The binder covered a patch of β-strands and loops on a TfoX/Sxy family protein from Eubacteriales. A loop phenylalanine and nearby methionine, cysteine and valine side chains offered nonpolar surface, flanked by arginines and a tail rich in proline and lysine.

Target sequence: MASSAEYVQFVCEQMRGAGEVTCRKMFGDYCLYCNGKVLGLVCDDVVYLKPTPTVQQRLPDAPRLPPYQGARPQVVLEELEDTDFLTQLIGDMWTELPFPKPKKAKRDAK

Starting sequence of the 88-residue minibinder: HPNLENMSPDELVKEAVKEAKSIVKEIKKSGDLSIDEKMKLVEDAIKMIIYIYVKAIEKRDEKLADEYEDYFMEAMMDVMEEFEKELQ

Predicted structure:
Amino acid sequence: MASSAEYVQFVCEQMRGAGEVTCRKMFGDYCLYCNGKVLGLVCDDVVYLKPTPTVQQRLPDAPRLPPYQGARPQVVLEELEDTDFLTQLIGDMWTELPFPKPKKAKRDAK
Amino acid sequence: HPNLENMSPDELVKEAVKEAKSIVKEIKKSGDLSIDEKMKLVEDAIKMIIYIYVKAIEKRDEKLADEYEDYFMEAMMDVMEEFEKELQ
């Protein structure tokens, strides 16, 4: 199943207090970004966040499930109405996330 | 497929892109598949490629897999975007 563009836009709007929150189409679903780092995915209209220490601490009871068959597990985010909570959660988890790696990076070649 | 154990993570990304492009080429050539069927097959193939290649890194170093997963995903999204443009 796929995620609707309308739902993904709503998700981004609810998180916008944390920074520039955008989405990119990903094989029928969406990849969710804040300020150039990947936060997680939106698959089948469910928001999944990377299981950073902050996310696990703030959402200790949330399911940790693969967003799609074969994917590494992520944390389900159900609370989308409390924008102050989201701003703090996303802003704090952001410091724990990597930027996507540049394509040119060669490791220890001569 | 190639011996993934002996490839660096950067080499694995390049190989994944090459494999994805090869599969896209084969699927595009089919006269028997609708556009929707082609889209679904490419999506499924790309998800499988990500799984296989990230898993190869994860077996060596779980934190390194965390670093590269987004890179694989973005590289595959680029392949998918190019494919979608070619269907139009």
């Amino acid at each position: 199943m796929a995620s609707s563009a309308e739902y993904v836009q709503f998700v981004c709007e609810q998180m916008r207090g944390a920074g520039e929150v955008t989405c990119r189409k990903m094989f029928g679903d969406y990849c969710l970004y804040c300020n150039g780092k990947v936060l997680g995915l939106v698959c089948d209209d469910v928001v999944y966040l990377k299981p950073t220490p902050t996310v696990q601490q703030r959402l200790p009871d949330a399911p940790r499930l693969p967003p799609y068959q074969g994917a590494r597990p992520q944390v389900v985010l159900e609370e989308l109405e409390d924008t102050d909570f989201l701003t703090q959660l996303i802003g704090d988890m952001w410091t724990e996330l990597p930027f996507p790696k540049p394509k040119k990076a060669k490791r220890d070649a001569k | 497929h190639p011996n993934l154990e002996n490839m660096s993570p950067d080499e694995l990304v390049k190989e994944a892109v090459k494999e994805a492009k090869s599969i896209v080429k084969e699927i595009k050539k089919s006269g028997d598949l609708s556009i929707d069927e082609k889209m679904k097959l490419v999506e499924d193939a790309i998800k499988m490629i990500i799984y296989i290649y990230v898993k190869a890194i994860e077996k060596r170093d779980e934190k390194l897999a965390d670093e590269y997963e987004d890179y694989f995903m973005e590289a595959m999204m680029d392949v998918m975007e190019e494919f979608e443009k070619e269907l139009q």

All structures and binding changes described here were computed, and none was checked by measurement. The binder's second and third helices formed most of the interface. Each mutant was made from, and compared with, the best design so far, called the parent. Substitutions always refer to binder residues.

The first mutant combined Glu43→Leu, Glu69→Asp and Met77→Gln. Glu43 had rested on the target's Phe27, Glu69 had paired with its Arg72, and Met77 had lain across its Arg24, Met26 and Phe27. Together the substitutions likely made a looser binder. Leu43 kept its contact and Gln77 added hydrogen bonds to the target backbone, but the shorter Asp69 hardly reached Arg72. The lost salt bridge and a polar amide on nonpolar surface were both plausible costs.

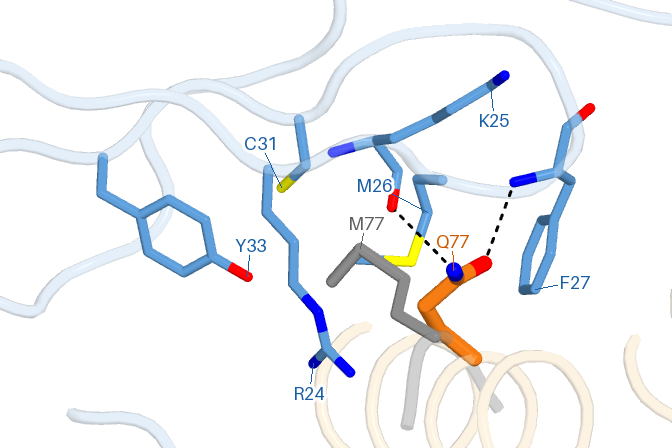
Met77→Gln beside the target's Arg24, Met26 and Phe27, with the old side chain gray, the new one orange and target residues blue. Dashes in these pictures mark polar contacts in a single prediction; the text follows the consensus of the predictions, so the two can differ.

Next came Glu58→Tyr, Glu67→Tyr and Glu69→Trp. Glu58 and Glu69 had formed salt bridges with the target's Arg72, while Glu67 had grazed its Lys101. The predicted effect on binding was a reduction. Trp69 lay against the target's Leu41 and Arg72, but the new tyrosines made little contact. Aromatic packing apparently did not replace charge pairing.

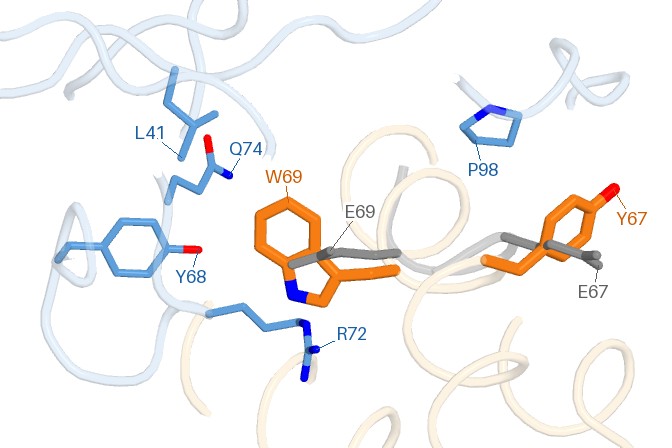
Glu69→Trp and Glu67→Tyr with the target's Leu41, Arg72 and Pro98.

Glu58→Gln alone altered one of the acids paired with the target's Arg72. Bearing this substitution, the binder was predicted to bind less strongly. Gln58 only brushed the arginine. Glutamine is about the size of glutamate but neutral, so the charge itself probably mattered.

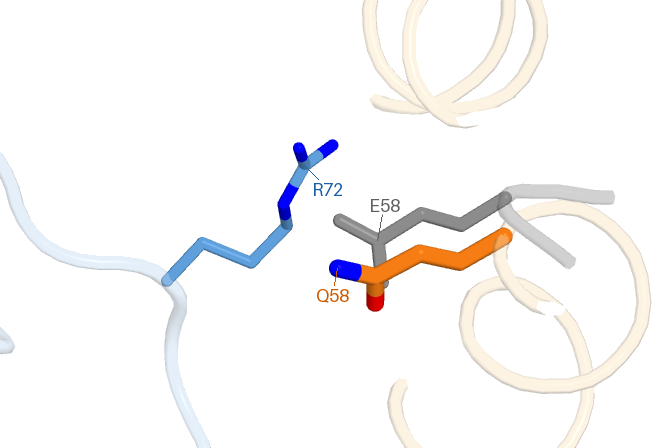
Glu58→Gln next to the target's Arg72.

Lys47→Tyr replaced a second-helix lysine that lay against the target's Phe27 and Tyr68. This mutant was predicted to perform far worse than the parent. The ring reached the target's Met26 and hydrogen-bonded to its Asp29 but left Phe27, while the binder's Met73 lost the target's Cys31 and Val38. A rigid ring may have fitted poorly where a flexible chain had been, unsettling the neighboring helix.

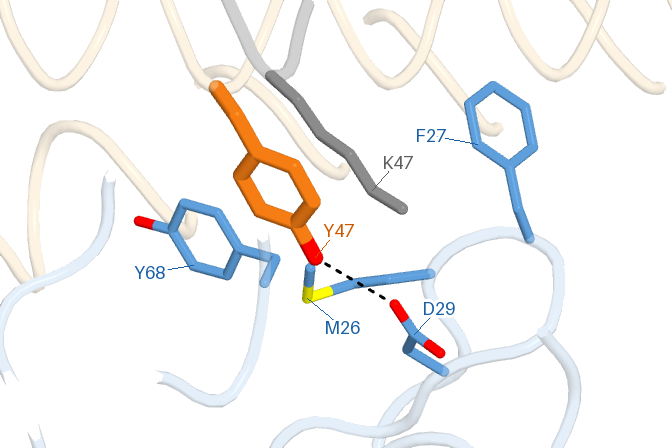
Lys47→Tyr among the target's Met26, Phe27, Asp29 and Tyr68.

Asp70→Glu and Asp78→Ile changed the third helix. Asp70 had sat against the target's Val38 and Pro100 while pairing with its Lys50, and Asp78 had paired with its Arg24. These substitutions likely made a much looser binder. The mutant could not be placed reliably on the target, so its contacts were unknown. Either lengthening a snugly placed acid or removing a partner of Arg24 could have been responsible.

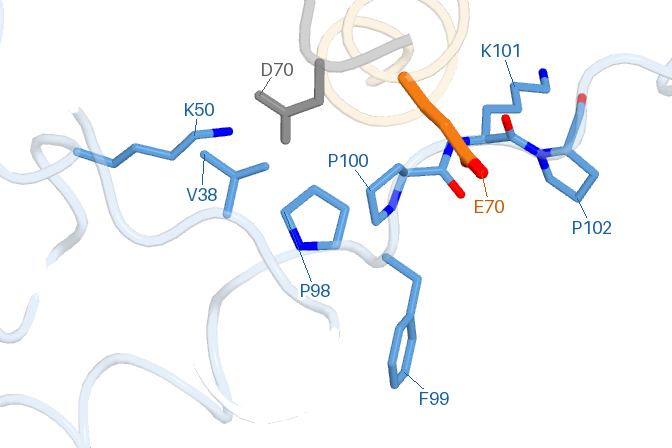
Asp70→Glu, with the mutant overlaid on the parent's pose, near the target's Val38, Lys50 and Pro100.

Tyr71→Leu exchanged a ring that lay along Lys101, Pro102 and Lys103 in the target's tail. The computed effect was an improvement, and this mutant became the parent. Leu71 still touched both lysines, and the binder's Glu67 and Glu69 gained salt bridges to the target's Lys101 and Lys50, although other contacts were lost. The smaller side chain may have let the helix settle differently while still covering the lysines' hydrocarbon stems.

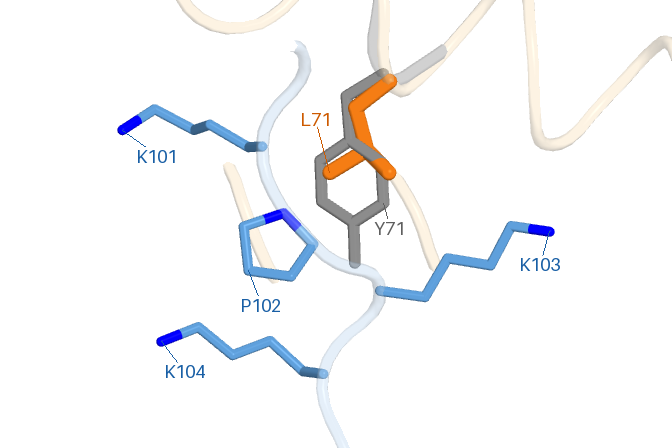
Tyr71→Leu beside the target's Lys101, Pro102 and Lys103.

Glu43→Asn, Ala75→Lys and Met76→Leu followed. Glu43 and Met76 had bordered the target's Phe27, and Ala75 had scarcely met its Lys103. The mutant was expected to bind less strongly. Asn43 and Leu76 stayed on Phe27, but the binder's Met73 left it. Lys75 pressed against Lys103, bringing like charges together, which was one possible penalty.

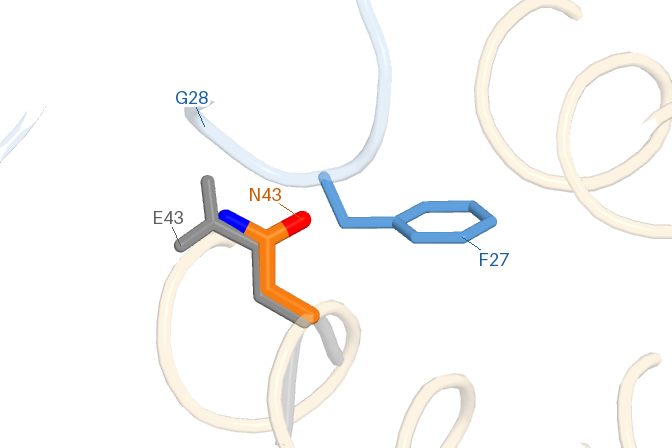
Glu43→Asn near the target's Phe27 and Gly28.

Another mutant paired Leu41→Ile with Ala75→Lys. The binder's Leu41 had no lasting target contact, and Ala75 lay just within reach of the target's Lys103. In the prediction it performed worse than the parent. Neither new side chain engaged the target appreciably, yet the binder's Asp70 and Glu74 slipped off the target's Pro100. Added positive charge may have disturbed the basic tail, though a change in the binder's own packing was also possible.

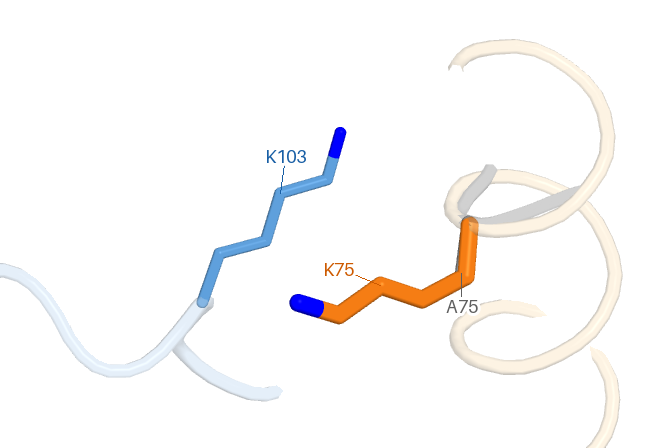
Ala75→Lys beside the target's Lys103.

Asp10→Glu and Glu15→Trp, in the first helix, were combined with Lys47→Tyr. Asp10 had paired with the target's Lys104, Glu15 had made no persistent contact, and Lys47 had touched the target's Phe27 and Tyr68. The result was likely a looser binder. Glu10 lost the salt bridge and Trp15 found no partner. Tyr47 again traded Phe27 for Met26 and Asp29, consistent with its behavior alone.

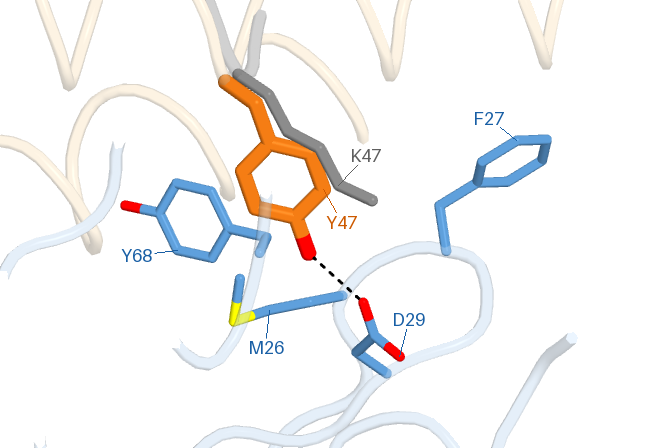
Lys47→Tyr with the target's Met26, Phe27, Asp29 and Tyr68.

Met77→Phe changed a side chain that spanned the target's Arg24, Met26, Phe27 and Cys31. Its modelled effect was a reduction in binding. Phe77 kept only Arg24 and Met26, and the binder's Ile50, Met73 and Met76 also came away from Phe27. Both residues are nonpolar, so methionine's slender, flexible shape was probably what suited this site.

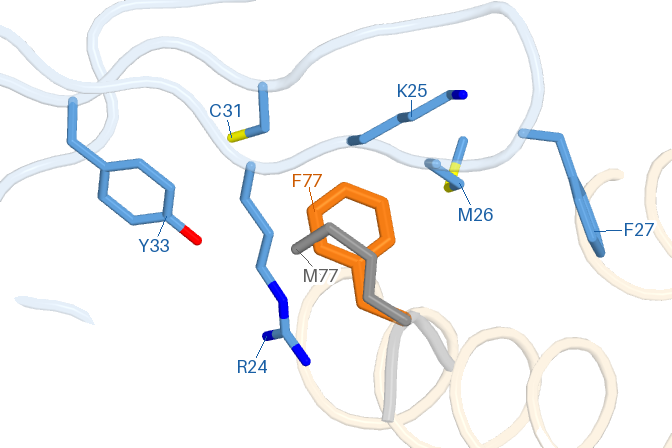
Met77→Phe against the target's Arg24, Met26, Phe27 and Cys31.

Tyr51→Ala, Leu71→Gln and Met73→Lys were made together. On the target, Tyr51 had covered Gly70, Leu71 had met Lys101 and Lys103, and Met73 had touched Met26 and Phe27. With these substitutions the binder was predicted to bind less strongly. Ala51 still reached Gly70, but Gln71 largely withdrew from the tail and Lys73 retained only Met26. Placing a charge on the nonpolar patch was a plausible cost.

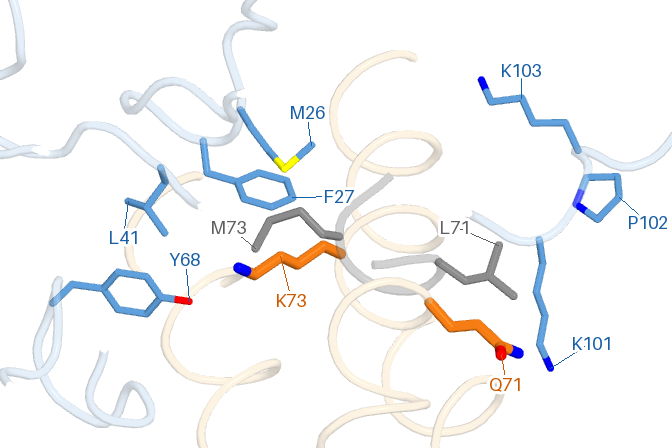
Met73→Lys and Leu71→Gln with the target's Met26, Phe27, Lys101 and Lys103.

Asp70→Leu, Leu71→Tyr and Glu74→Met came next. Asp70 had paired with the target's Lys50, Leu71 had lain along its tail, and Glu74 had hydrogen-bonded to its Tyr33 while touching Pro100. The mutant was predicted to perform far worse than the parent. Leu70 and Met74 kept nonpolar contacts with Val38 and Tyr33, respectively, but the salt bridge and hydrogen bond vanished. This edge probably needed polar partners, although the return to tyrosine at 71 may also have contributed.

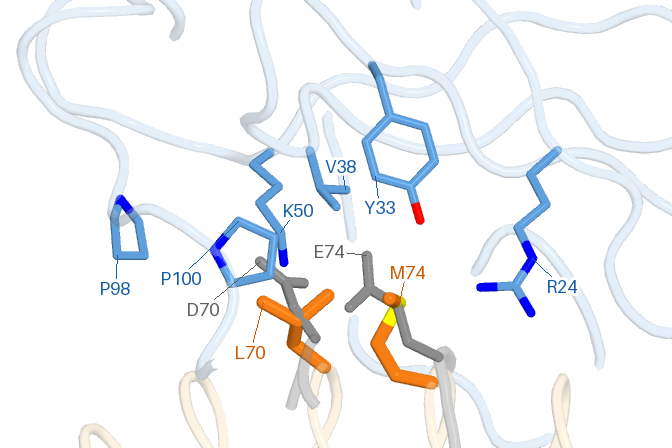
Glu74→Met and Asp70→Leu near the target's Tyr33, Val38, Lys50 and Pro100.

Glu62→Thr, Met77→Leu and Glu84→Tyr formed another mutant. The glutamates had only skimmed the target's Arg72 and Lys25, whereas Met77 had spanned its Arg24, Met26, Phe27 and Cys31. These substitutions likely loosened binding greatly. Thr62 and Tyr84 added no firm contact, and Leu77, like phenylalanine before it, missed Phe27 and Cys31. Shape at 77 was again a suspect, though removing acids near basic residues could also have hurt.

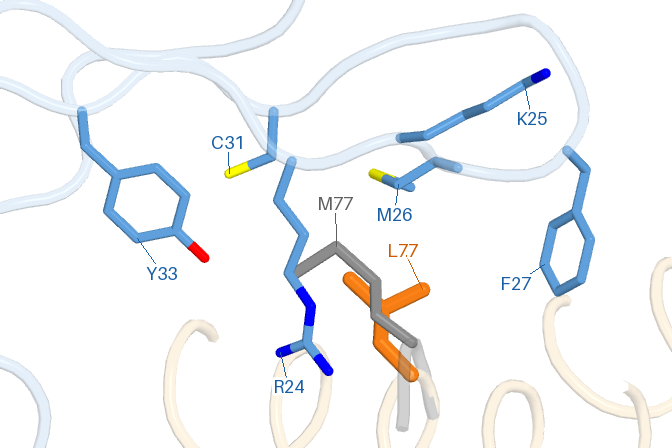
Met77→Leu beside the target's Arg24, Met26, Phe27 and Cys31.

Lys14→Asp, Ile46→Met and Met76→Leu were then combined. Lys14 had no sustained target contact, while Ile46 and Met76 both touched the target's Phe27. The predicted effect was an improvement, making this mutant the parent. Met46 and Leu76 stayed on the ring, and the binder's Met73 shifted from Phe27 back to the target's Cys31 and Val38. Repacking around the ring or a more negative binder might have helped, but no single substitution could be credited.

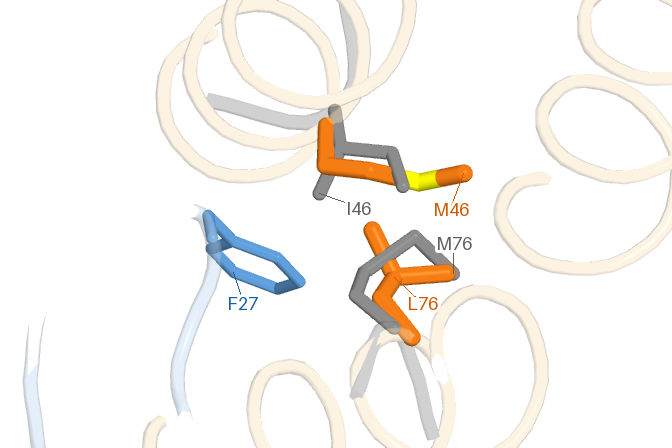
Ile46→Met and Met76→Leu around the target's Phe27.

Glu43→Asn and Ala75→Lys were tried on this parent, where Glu43 touched the target's Phe27 and Ala75 grazed its Lys103. The binder was computed to bind less strongly. Asn43 kept its contact, Lys75 lay against Lys103, and the binder's Met80 lost Phe27. Both substitutions made the binder more positive, which plausibly suited this basic surface poorly.

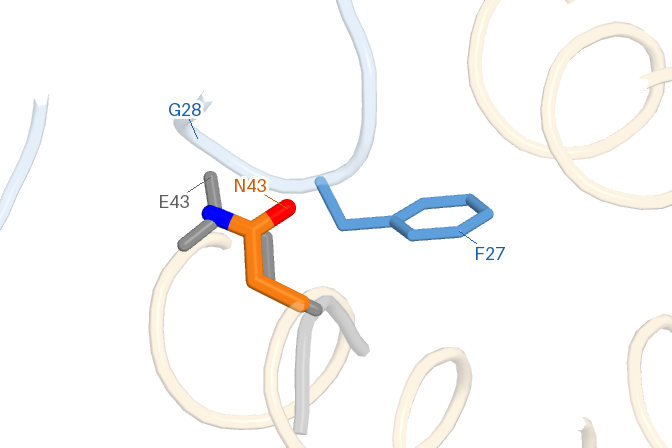
Glu43→Asn beside the target's Phe27 and Gly28.

Val17→Trp, Met46→Lys and Glu74→Ser followed. Val17 had no regular target contact, Met46 had rested on the target's Phe27, and Glu74 had engaged its Tyr33 and Pro100. The prediction placed this mutant far below the parent. Trp17 made no lasting contact, and Lys46 scarcely met Phe27, which the binder's Lys47 and Ile50 also left. Ser74 hydrogen-bonded to the target's Lys103 instead of Tyr33. Uncovering the phenylalanine and abandoning Tyr33 probably both contributed.

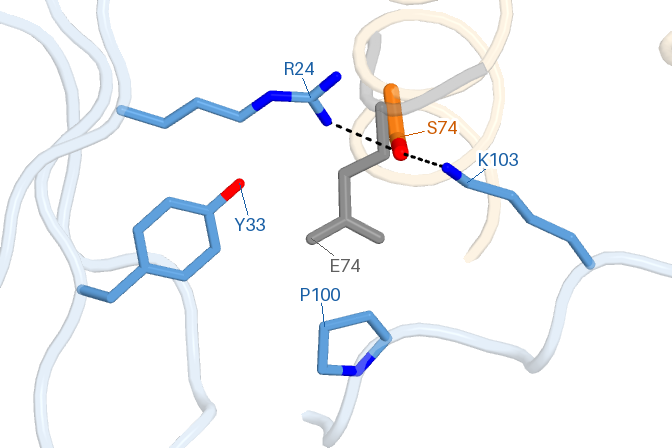
Glu74→Ser with the target's Tyr33, Pro100 and Lys103.

Tyr51→Ala was paired with Met73→Leu. Tyr51 had covered the target's Gly70, and Met73 had touched its Met26, Cys31 and Val38. The pair likely made a tighter binder, and it was kept. Ala51 still met Gly70, Leu73 retained Met26 and Cys31, and the binder's Val54 and Glu58 now packed against the target's Arg72. Removing the ring may have allowed a closer approach while leucine kept 73 nonpolar, but neither substitution was tested alone.

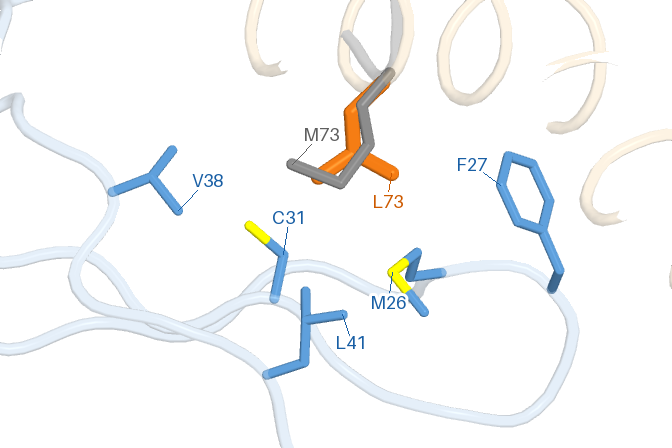
Met73→Leu among the target's Met26, Cys31 and Val38.

That mutant was the best overall, carrying Lys14→Asp, Ile46→Met, Tyr51→Ala, Tyr71→Leu, Met73→Leu and Met76→Leu. It was predicted to bind far better than the starting design, with a confidently modelled interface.

Final sequence: HPNLENMSPDELVDEAVKEAKSIVKEIKKSGDLSIDEKMKLVEDAMKMIIAIYVKAIEKRDEKLADEYEDLFLEALMDVMEEFEKELQ

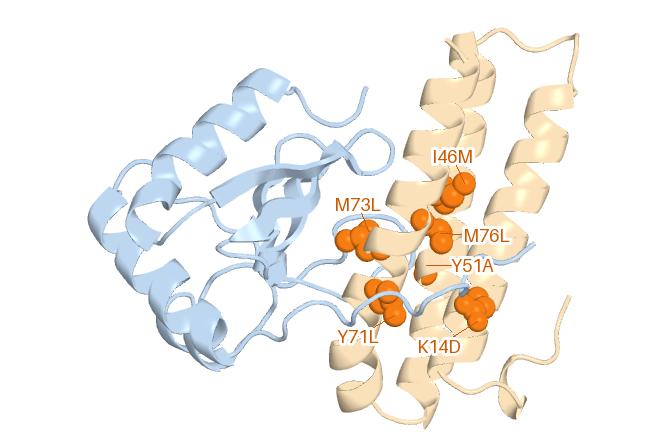
The final complex, with the target pale blue, the binder pale orange and side chains that differ from the start shown as orange spheres.

The predictions favored a nonpolar center surrounded by acids. The binder's Met46, Ile50, Leu76 and Met80 enclosed the target's Phe27, helped by the stems of Glu43 and Lys47. Flexible Met77 and nonpolar Leu73 covered the target's Met26 and Cys31. Leucine was preferred at binder position 71, against the tail's lysines, and alanine sufficed at 51.

Around that center, the favored design paired Glu58, Asp66 and Glu69 with the target's Arg72, Asp70 with its Lys50, Glu74 with its Tyr33, and Asp78 and Glu81 with its Arg24. Single substitutions argued against a neutral amide at binder position 58, tyrosine at 47 or 71, and phenylalanine at 77. Combined substitutions suggested, less directly, avoiding lysine at 46, 73 or 75 and leaving the acids at 69, 70, 74 and 78 unchanged.